# Mutating a nanobody against a DNA-binding transcriptional regulator

The target is a DNA-binding transcriptional regulator, possibly one domain of it.

Target sequence: MELEKLPLEQRVEQMKHTRLRPKDAAALFRVTRQALYKWMKDPEMAFPRPQKVNKNYAFWIEYDLRTWAETKGIDLTGPTK

Starting nanobody, numbered sequentially along the chain: QVQLVESGGGVVQTGDSLMLSCTVSGHSLSELAAGWFRQTPRKQREFVAAINRFGTRTIYGNSVKGRFTVSRDNAKNMVYLRMNSLKPEDTAVYFCAVTVAVGTLESSEKYYDYWGQGTQVTVSS

Folding the sequences together gives this model.
Amino acid sequence: MELEKLPLEQRVEQMKHTRLRPKDAAALFRVTRQALYKWMKDPEMAFPRPQKVNKNYAFWIEYDLRTWAETKGIDLTGPTK
Amino acid sequence: QVQLVESGGGVVQTGDSLMLSCTVSGHSLSELAAGWFRQTPRKQREFVAAINRFGTRTIYGNSVKGRFTVSRDNAKNMVYLRMNSLKPEDTAVYFCAVTVAVGTLESSEKYYDYWGQGTQVTVSS
Repeated sequence: MELEKLPLEQRVEQMKHTRLRPKDAAALFRVTRQALYKWMKDPEMAFPRPQKVNKNYAFWIEYDLRTWAETKGIDLTGPTK
Repeated sequence: QVQLVESGGGVVQTGDSLMLSCTVSGHSLSELAAGWFRQTPRKQREFVAAINRFGTRTIYGNSVKGRFTVSRDNAKNMVYLRMNSLKPEDTAVYFCAVTVAVGTLESSEKYYDYWGQGTQVTVSS
């Protein structure tokens, strides 16, 4: 059962400001971090490159990863909801 | 303000085909996932079909799989439902609905934010 939703625009805006570290990005797709890095190397996957603040801190924007998933037909609906 | 208007309903015979359209105004459809639902004469609302923003994923209710096809034309801001091999059990008011669903595609009506007023489809024996 879902909690009451935020307004449409706020939900999208929240995703555009949510940073996902490699562990959290892997969890979003229910895969290992190794699988994500493999996707980054695969030209057919065209997985987004992370933004790097420094050598120890890299992240993706949640909205970008979710949009990428949609372009690939990957479903994020599953058990994580 | 987002508005949805369904069209294409009517009275048809068992075995016929029918195309429903949903015109979306007040927002770009390219940013929205879309779905179709129907309300039977017994007043139960049933999931029919949904399509993600890019058309790369579609899902269907079990009772319509193989007979109905959901599609979209983002340039025209329209969503379609092609209904083939219609049966009397398909008689219902059909509603289109949209939501912002990024990375997900939902079959429950609670996830859809904007709804049309519906169009009647009646299938005779």

All structures and effects on binding here come from computation, not experiment.

## Variant 1

In CDR2, Arg53 hydrogen-bonds to the target's Tyr63 and Thr67 and forms a salt bridge with Glu70. In CDR3, Val100 rests against target Leu8. What do R53K and V100L do to the strength of the complex?

Result: They are predicted to weaken it greatly. No reliable pose emerges to explain why, so the starting nanobody remains the working design.

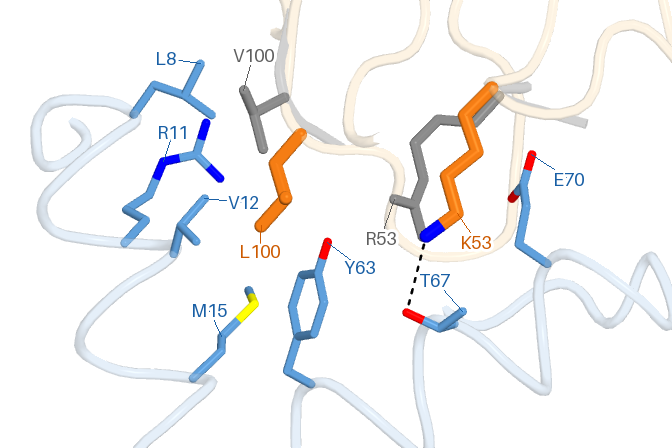
R53K and V100L near target Leu8, Tyr63 and Glu70, with old side chains gray, new ones orange and target residues blue. Here and below, any dashes link polar atoms that lie close in one sampled model; only those that persist from model to model count as bonds in the text.

## Variant 2

Binder Phe54 lies against the target helix at Thr67, Glu70 and Thr71, while Gly103 shares a backbone hydrogen bond with target Leu76. Would a variant with F54L and G103D be preferred?

Result: No, the working design is predicted to bind far better. The variant's placement is uncertain. An aspartate might crowd the backbone pairing, but neither mutation is isolated.

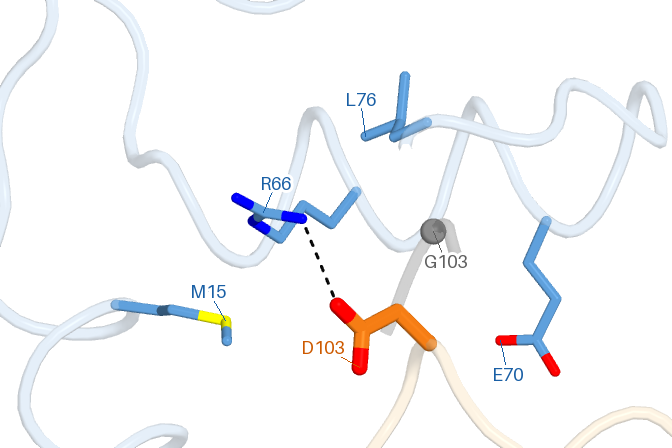
G103D beside target Arg66, Glu70 and Leu76.

## Variant 3

R53Y and F54T replace CDR2 residues touching target Glu70, V100I alters the contact with Leu8, and K110R changes a CDR3 residue that grazes Lys5. Do they impair binding?

Result: Yes, severely, in the prediction. No dependable pose is found, and the cause is unresolved.

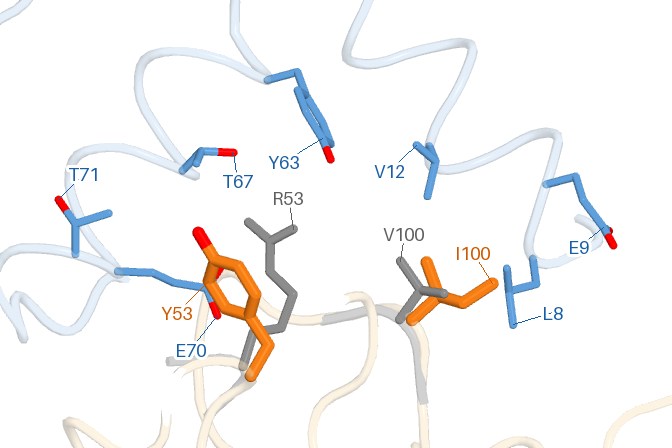
R53Y and V100I, overlaid on the earlier pose, near target Leu8, Tyr63 and Glu70.

## Variant 4

Binder Asn52 and Lys110 only brush the target, at Glu70 and Lys5 respectively. After N52D and K110I, how well does the nanobody bind?

Result: Probably far less well, with no trustworthy pose. One possible reason is repulsion between the new aspartate and target Glu70.

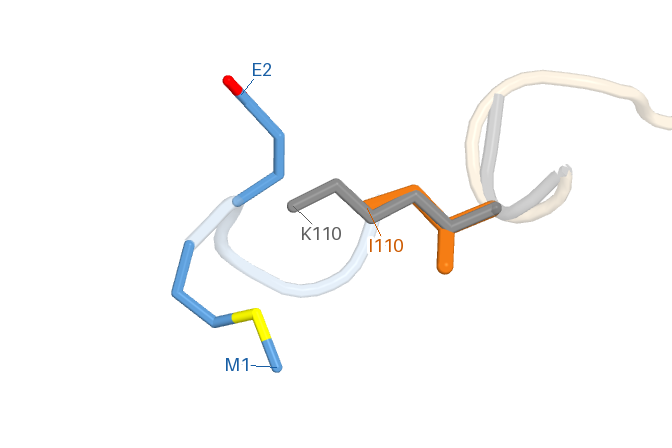
K110I, overlaid on the earlier pose, near target Met1 and Glu2.

## Variant 5

R53T removes the arginine paired with target Glu70, and G103E adds an acid where the backbone meets Leu76. K110L and Y111I change residues that graze and lean on target Lys5, respectively. Does binding improve?

Result: No, predicted binding falls sharply and the pose is undetermined. Trading positive charge for negative may suit this acidic region poorly.

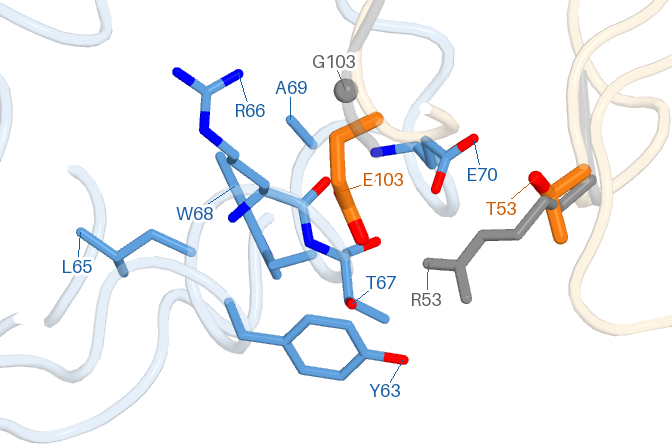
G103E and R53T, overlaid on the earlier pose, near target Tyr63, Arg66 and Glu70.

## Variant 6

Binder Asn52 and Ala101 skim target Glu70, Tyr111 leans on Lys5, and Asp113 skims Leu8. What do N52L, A101G, Y111T and D113S do to the complex?

Result: They are predicted to weaken it. Leu52 packs against target Glu70, Ser113 hydrogen-bonds to Glu9, and the backbones of binder Arg53 and Val102 bond to Glu70. These gains apparently fail to offset the losses: Thr111 has no steady contact, Val102 stops packing against target Arg66, and Leu105 loses its backbone bond to target Thr77.

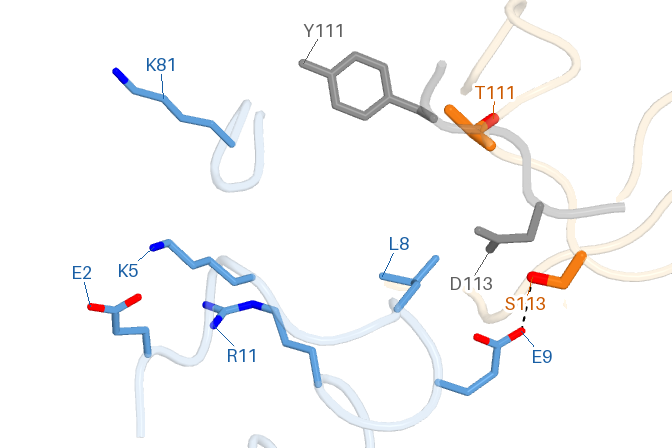
Y111T and D113S near target Lys5, Leu8 and Glu9.

## Variant 7

In CDR3, Val100 touches target Leu8, Thr104 and Leu105 meet Thr77, and Tyr111 touches Lys5. Would V100T, T104S, L105N and Y111F be preferred?

Result: No, the working design is expected to bind much better. The variant has no credible pose, though lost nonpolar surface could contribute.

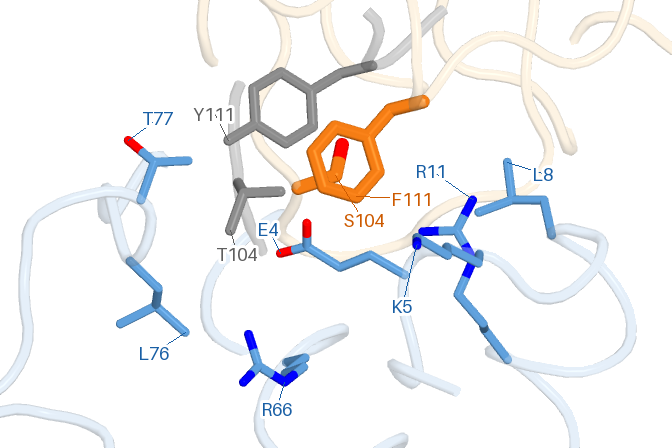
T104S and Y111F near target Lys5, Leu76 and Thr77.

## Variant 8

R53K alone keeps the positive charge of the arginine that engages target Tyr63, Thr67 and Glu70. Does it impair binding?

Result: Yes, predicted binding is badly impaired, leaving no reliable pose. With these neighbours, charge alone seems insufficient to replace arginine's longer reach and forked tip.

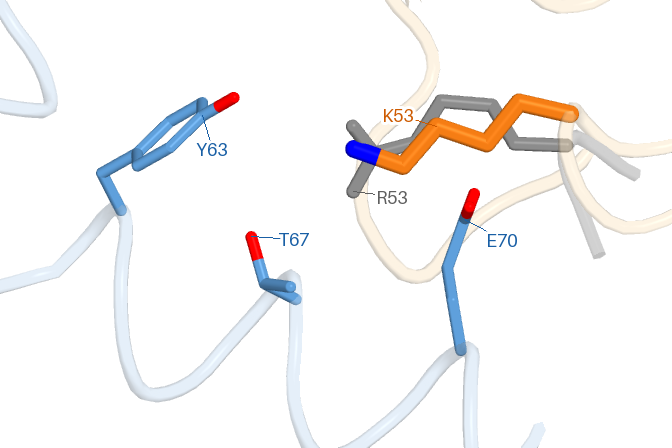
R53K beside target Tyr63, Thr67 and Glu70.

## Variant 9

R53T removes the salt bridge to target Glu70. G103Y and T104I enlarge residues touching target Leu76 and Thr77, and K110R changes one grazing Lys5. How well does this variant bind?

Result: Probably much less well. It cannot be placed with confidence, although crowding by the tyrosine is plausible.

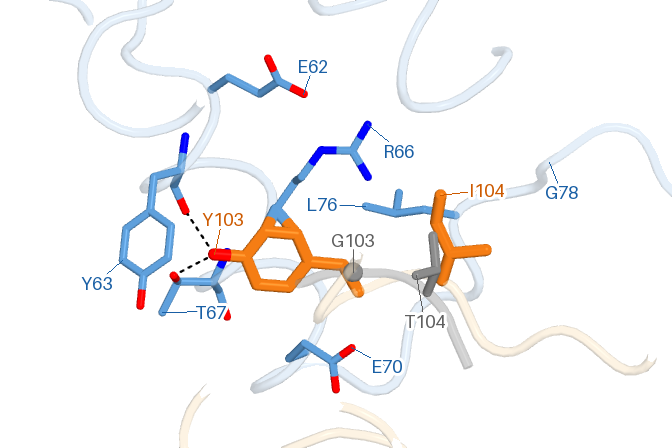
G103Y and T104I near target Arg66, Glu70 and Leu76.

## Variant 10

F54L removes the ring lying on target Thr67, Glu70 and Thr71. T104L and L105M change residues contacting target Thr77, and Y114F alters one with no steady contact. Does binding improve?

Result: No, it is predicted to be far worse. Without a settled pose, contacts offer no explanation.

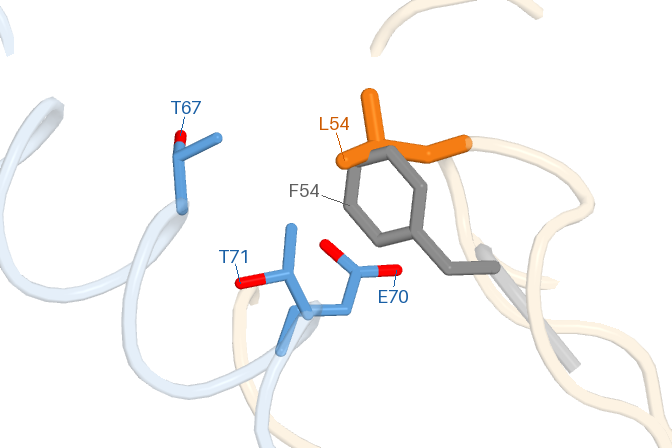
F54L beside target Thr67, Glu70 and Thr71.

## Variant 11

Binder Arg53 bonds to target Tyr63, Thr67 and Glu70, while Ala101 just reaches Glu70. What do R53P and A101H do to the complex?

Result: They greatly weaken it in the model, which finds no dependable pose. Proline cannot make arginine's side-chain bonds and may distort CDR2, but the histidine could also matter.

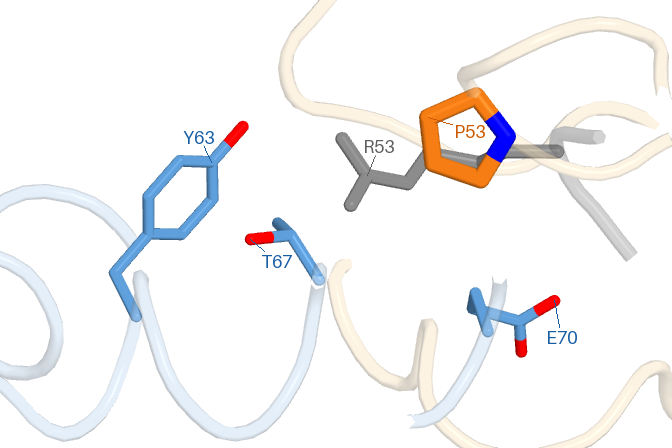
R53P beside target Tyr63, Thr67 and Glu70.

## Variant 12

R53H and F54Y change residues gripping the target helix around Glu70. T99D alters a CDR3 residue without steady contact, and V100F enlarges the one on target Leu8. Would this variant be preferred?

Result: No, the working design is predicted to bind far better. The pose is too uncertain to identify a cause.

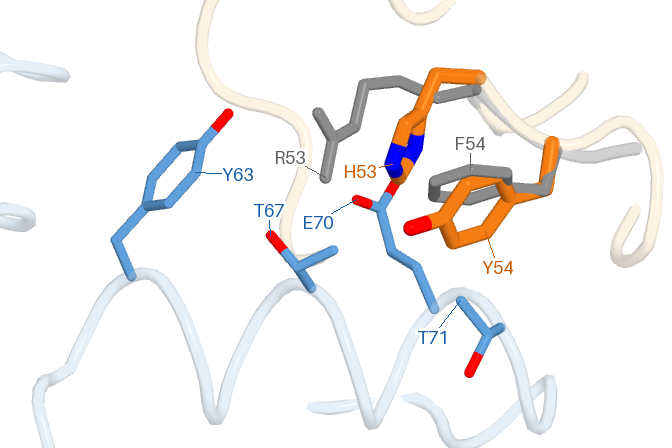
F54Y and R53H, overlaid on the earlier pose, near target Tyr63, Thr67 and Glu70.

## Variant 13

Binder Arg53 and Phe54 engage the target around Thr67 and Glu70, Val100 touches Leu8, and Tyr111 touches Lys5. Do R53K, F54L, V100L and Y111D impair binding?

Result: No, they improve predicted binding, and this becomes the working design. Lys53 keeps the hydrogen bonds to target Tyr63 and Thr67, though not the salt bridge. Its backbone and that of Leu54 bond to Glu70. Leu100 packs against target Arg11, Val12 and Met15, while Asp111 has no steady contact.

CDR1 joins in: His27 meets target Glu9, Glu31 pairs with Lys16, and Leu32 covers Leu8. This broader footprint may explain the gain. R53K, F54L and V100L all appeared in losing variants, so their value seems to depend on the combination.

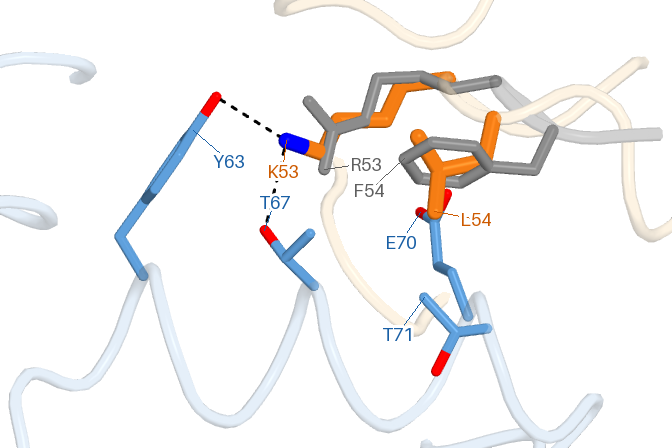
R53K and F54L beside target Tyr63, Thr67, Glu70 and Thr71.

## Variant 14

In the new working design, Asp113 forms a salt bridge with target Arg11. After D113I, how well does it bind?

Result: Probably far less well. The pose shifts, with Ile113 against target Glu9. Binder Ala101 and Val102 gain contacts, but CDR1 loses its hold on target Leu8, Glu9 and Lys16. The salt bridge likely helps orient the nanobody.

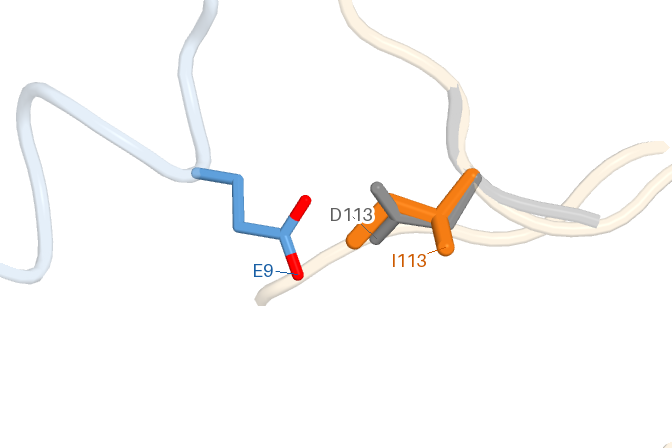
D113I near target Glu9, with the old binder overlaid on the new pose.

## Variant 15

Binder Glu31 pairs with target Lys16, Leu32 covers Leu8, Arg57 pairs with Asp75, and Leu105's backbone bonds to Thr77. Do E31D, L32G, R57K and L105F improve binding?

Result: No, predicted binding drops steeply, with no credible pose. Glycine's inability to cover target Leu8 is one candidate reason.

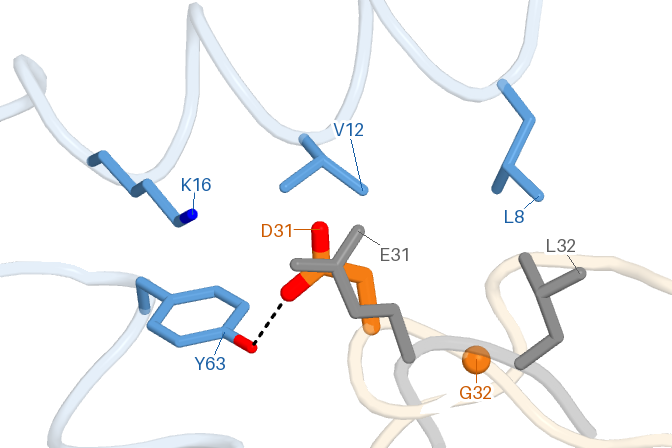
E31D and L32G near target Leu8, Val12, Lys16 and Tyr63.

## Variant 16

In CDR3, Thr99 has no steady target contact and Glu106 only brushes target Thr77. What do T99W and E106N do to the complex?

Result: They are predicted to weaken it greatly, and the pose is unresolved. The old contacts do not explain this; a bulky tryptophan might reshape the loop.

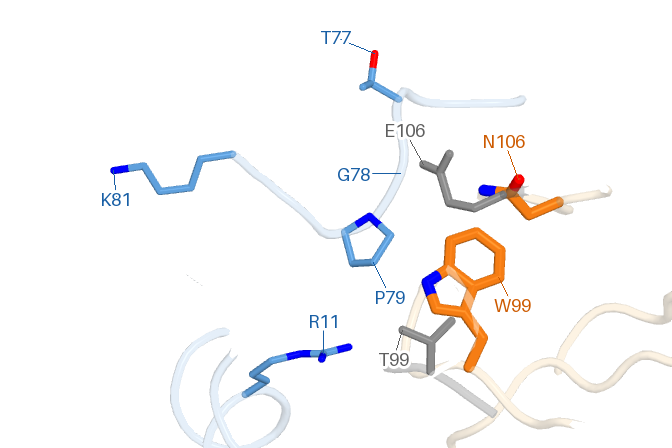
T99W and E106N near target Arg11 and Thr77.

## Variant 17

Binder Arg57 forms a salt bridge with target Asp75, and Gly103's backbone bonds to Glu70 and Leu76. Would R57Y with G103R be preferred?

Result: No, the working design is expected to bind much better. No reliable pose appears. Tyrosine gives up the charge pair, and arginine may not fit where glycine sat.

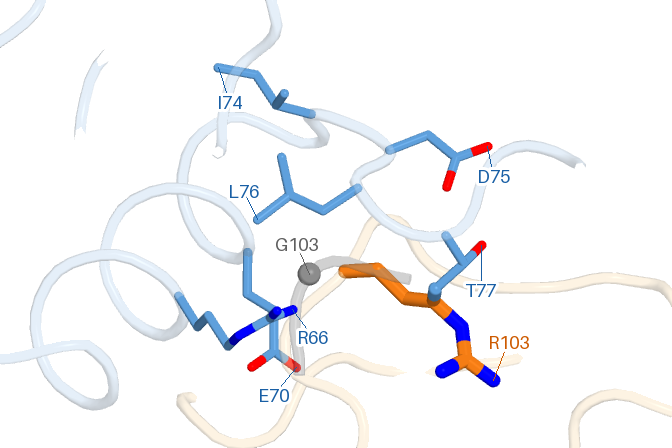
G103R near target Glu70, Asp75 and Leu76.

## Variant 18

In CDR1, Glu31 pairs with target Lys16, while Ala34 has no steady contact. Do E31D and A34V impair binding?

Result: No, predicted binding improves, and both carry forward. Asp31 keeps the salt bridge, packs against target Val12 and Tyr63, and hydrogen-bonds to Tyr63. Binder His27 moves from target Glu9 to Val12, Asn52 bonds to Glu70, and Leu54 reaches Thr67. Val102 and Leu105 lose contacts with target Thr67 and Thr77, respectively.

The shorter acid may seat CDR1 more snugly. However, E31D did not rescue variant 15, and Val34 could act indirectly despite making no steady contact.

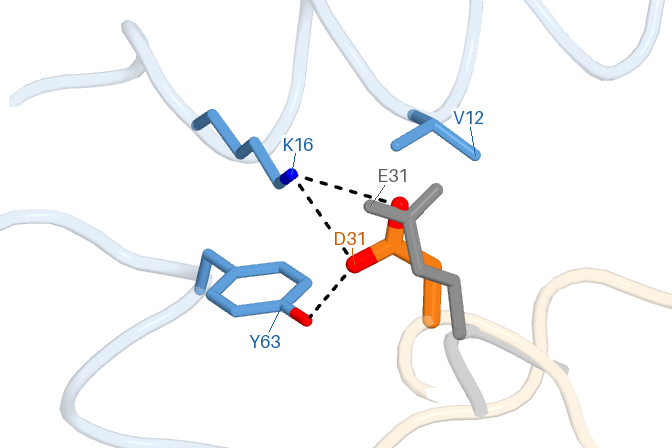
E31D beside target Val12, Lys16 and Tyr63.

## Variant 19

Binder Val102 sits against target Met15, Tyr63 and Arg66, with a backbone bond to Arg66. After V102I, how well does the nanobody bind?

Result: Probably better than before, so the mutation is kept. Ile102 retains those contacts and also packs against target Glu70. Its extra carbon likely fills spare room while preserving valine's branched shape.

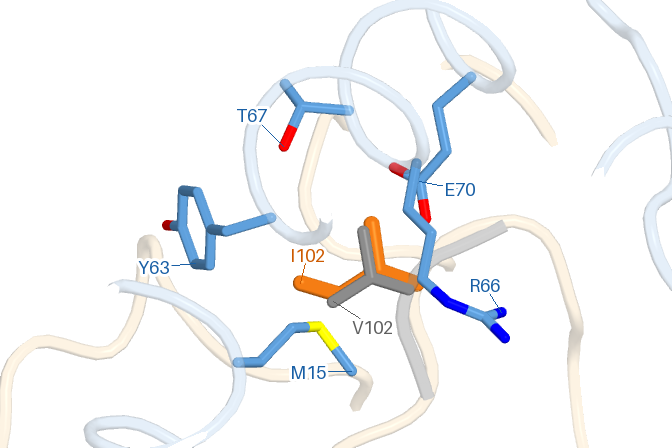
V102I among target Met15, Tyr63, Arg66 and Glu70.

## What the target wants from a binder

Variant 19 is the best design, carrying E31D, A34V, R53K, F54L, V100L, V102I and Y111D. Its interface is confidently modelled, and it is predicted to bind far better than the start.

Final sequence: QVQLVESGGGVVQTGDSLMLSCTVSGHSLSDLAVGWFRQTPRKQREFVAAINKLGTRTIYGNSVKGRFTVSRDNAKNMVYLRMNSLKPEDTAVYFCAVTLAIGTLESSEKDYDYWGQGTQVTVSS

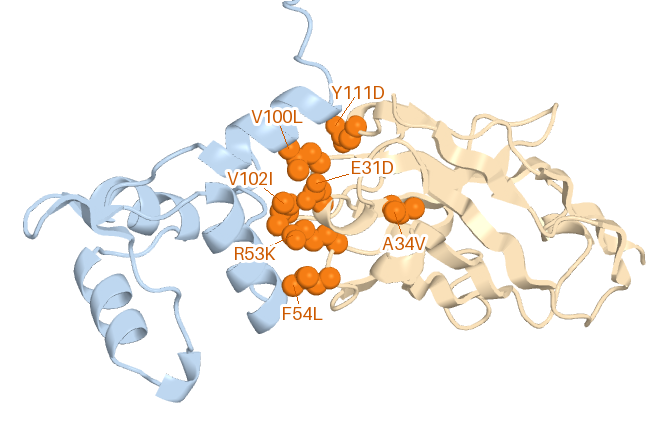
The final complex, with the target pale blue, the binder pale orange and side chains that differ from the start as orange spheres.

The predictions favor aliphatic side chains against the target's helices: binder Leu32 on Leu8, Leu100 on Val12 and Met15, Ile102 on Met15 and Tyr63, and Leu54 on Thr67, Glu70 and Thr71. Position 53 suits a long, basic hydrogen-bond donor for target Tyr63 and Thr67, with lysine favored only alongside its accompanying mutations.

They also favor complementary charges: binder Asp31 with target Lys16, Asp113 with Lys5 and Arg11, and Arg57 with Asp75. Target Glu70 is a hydrogen-bonding hub, reached by binder Asn52, Thr56 and the backbones of positions 53, 54 and 103.

The predictions discourage a hydrophobic replacement for binder Asp113. Every variant replacing Gly103 or Thr104, both beside the target's loop at Leu76, also fares much worse, though none of those mutations is tested alone.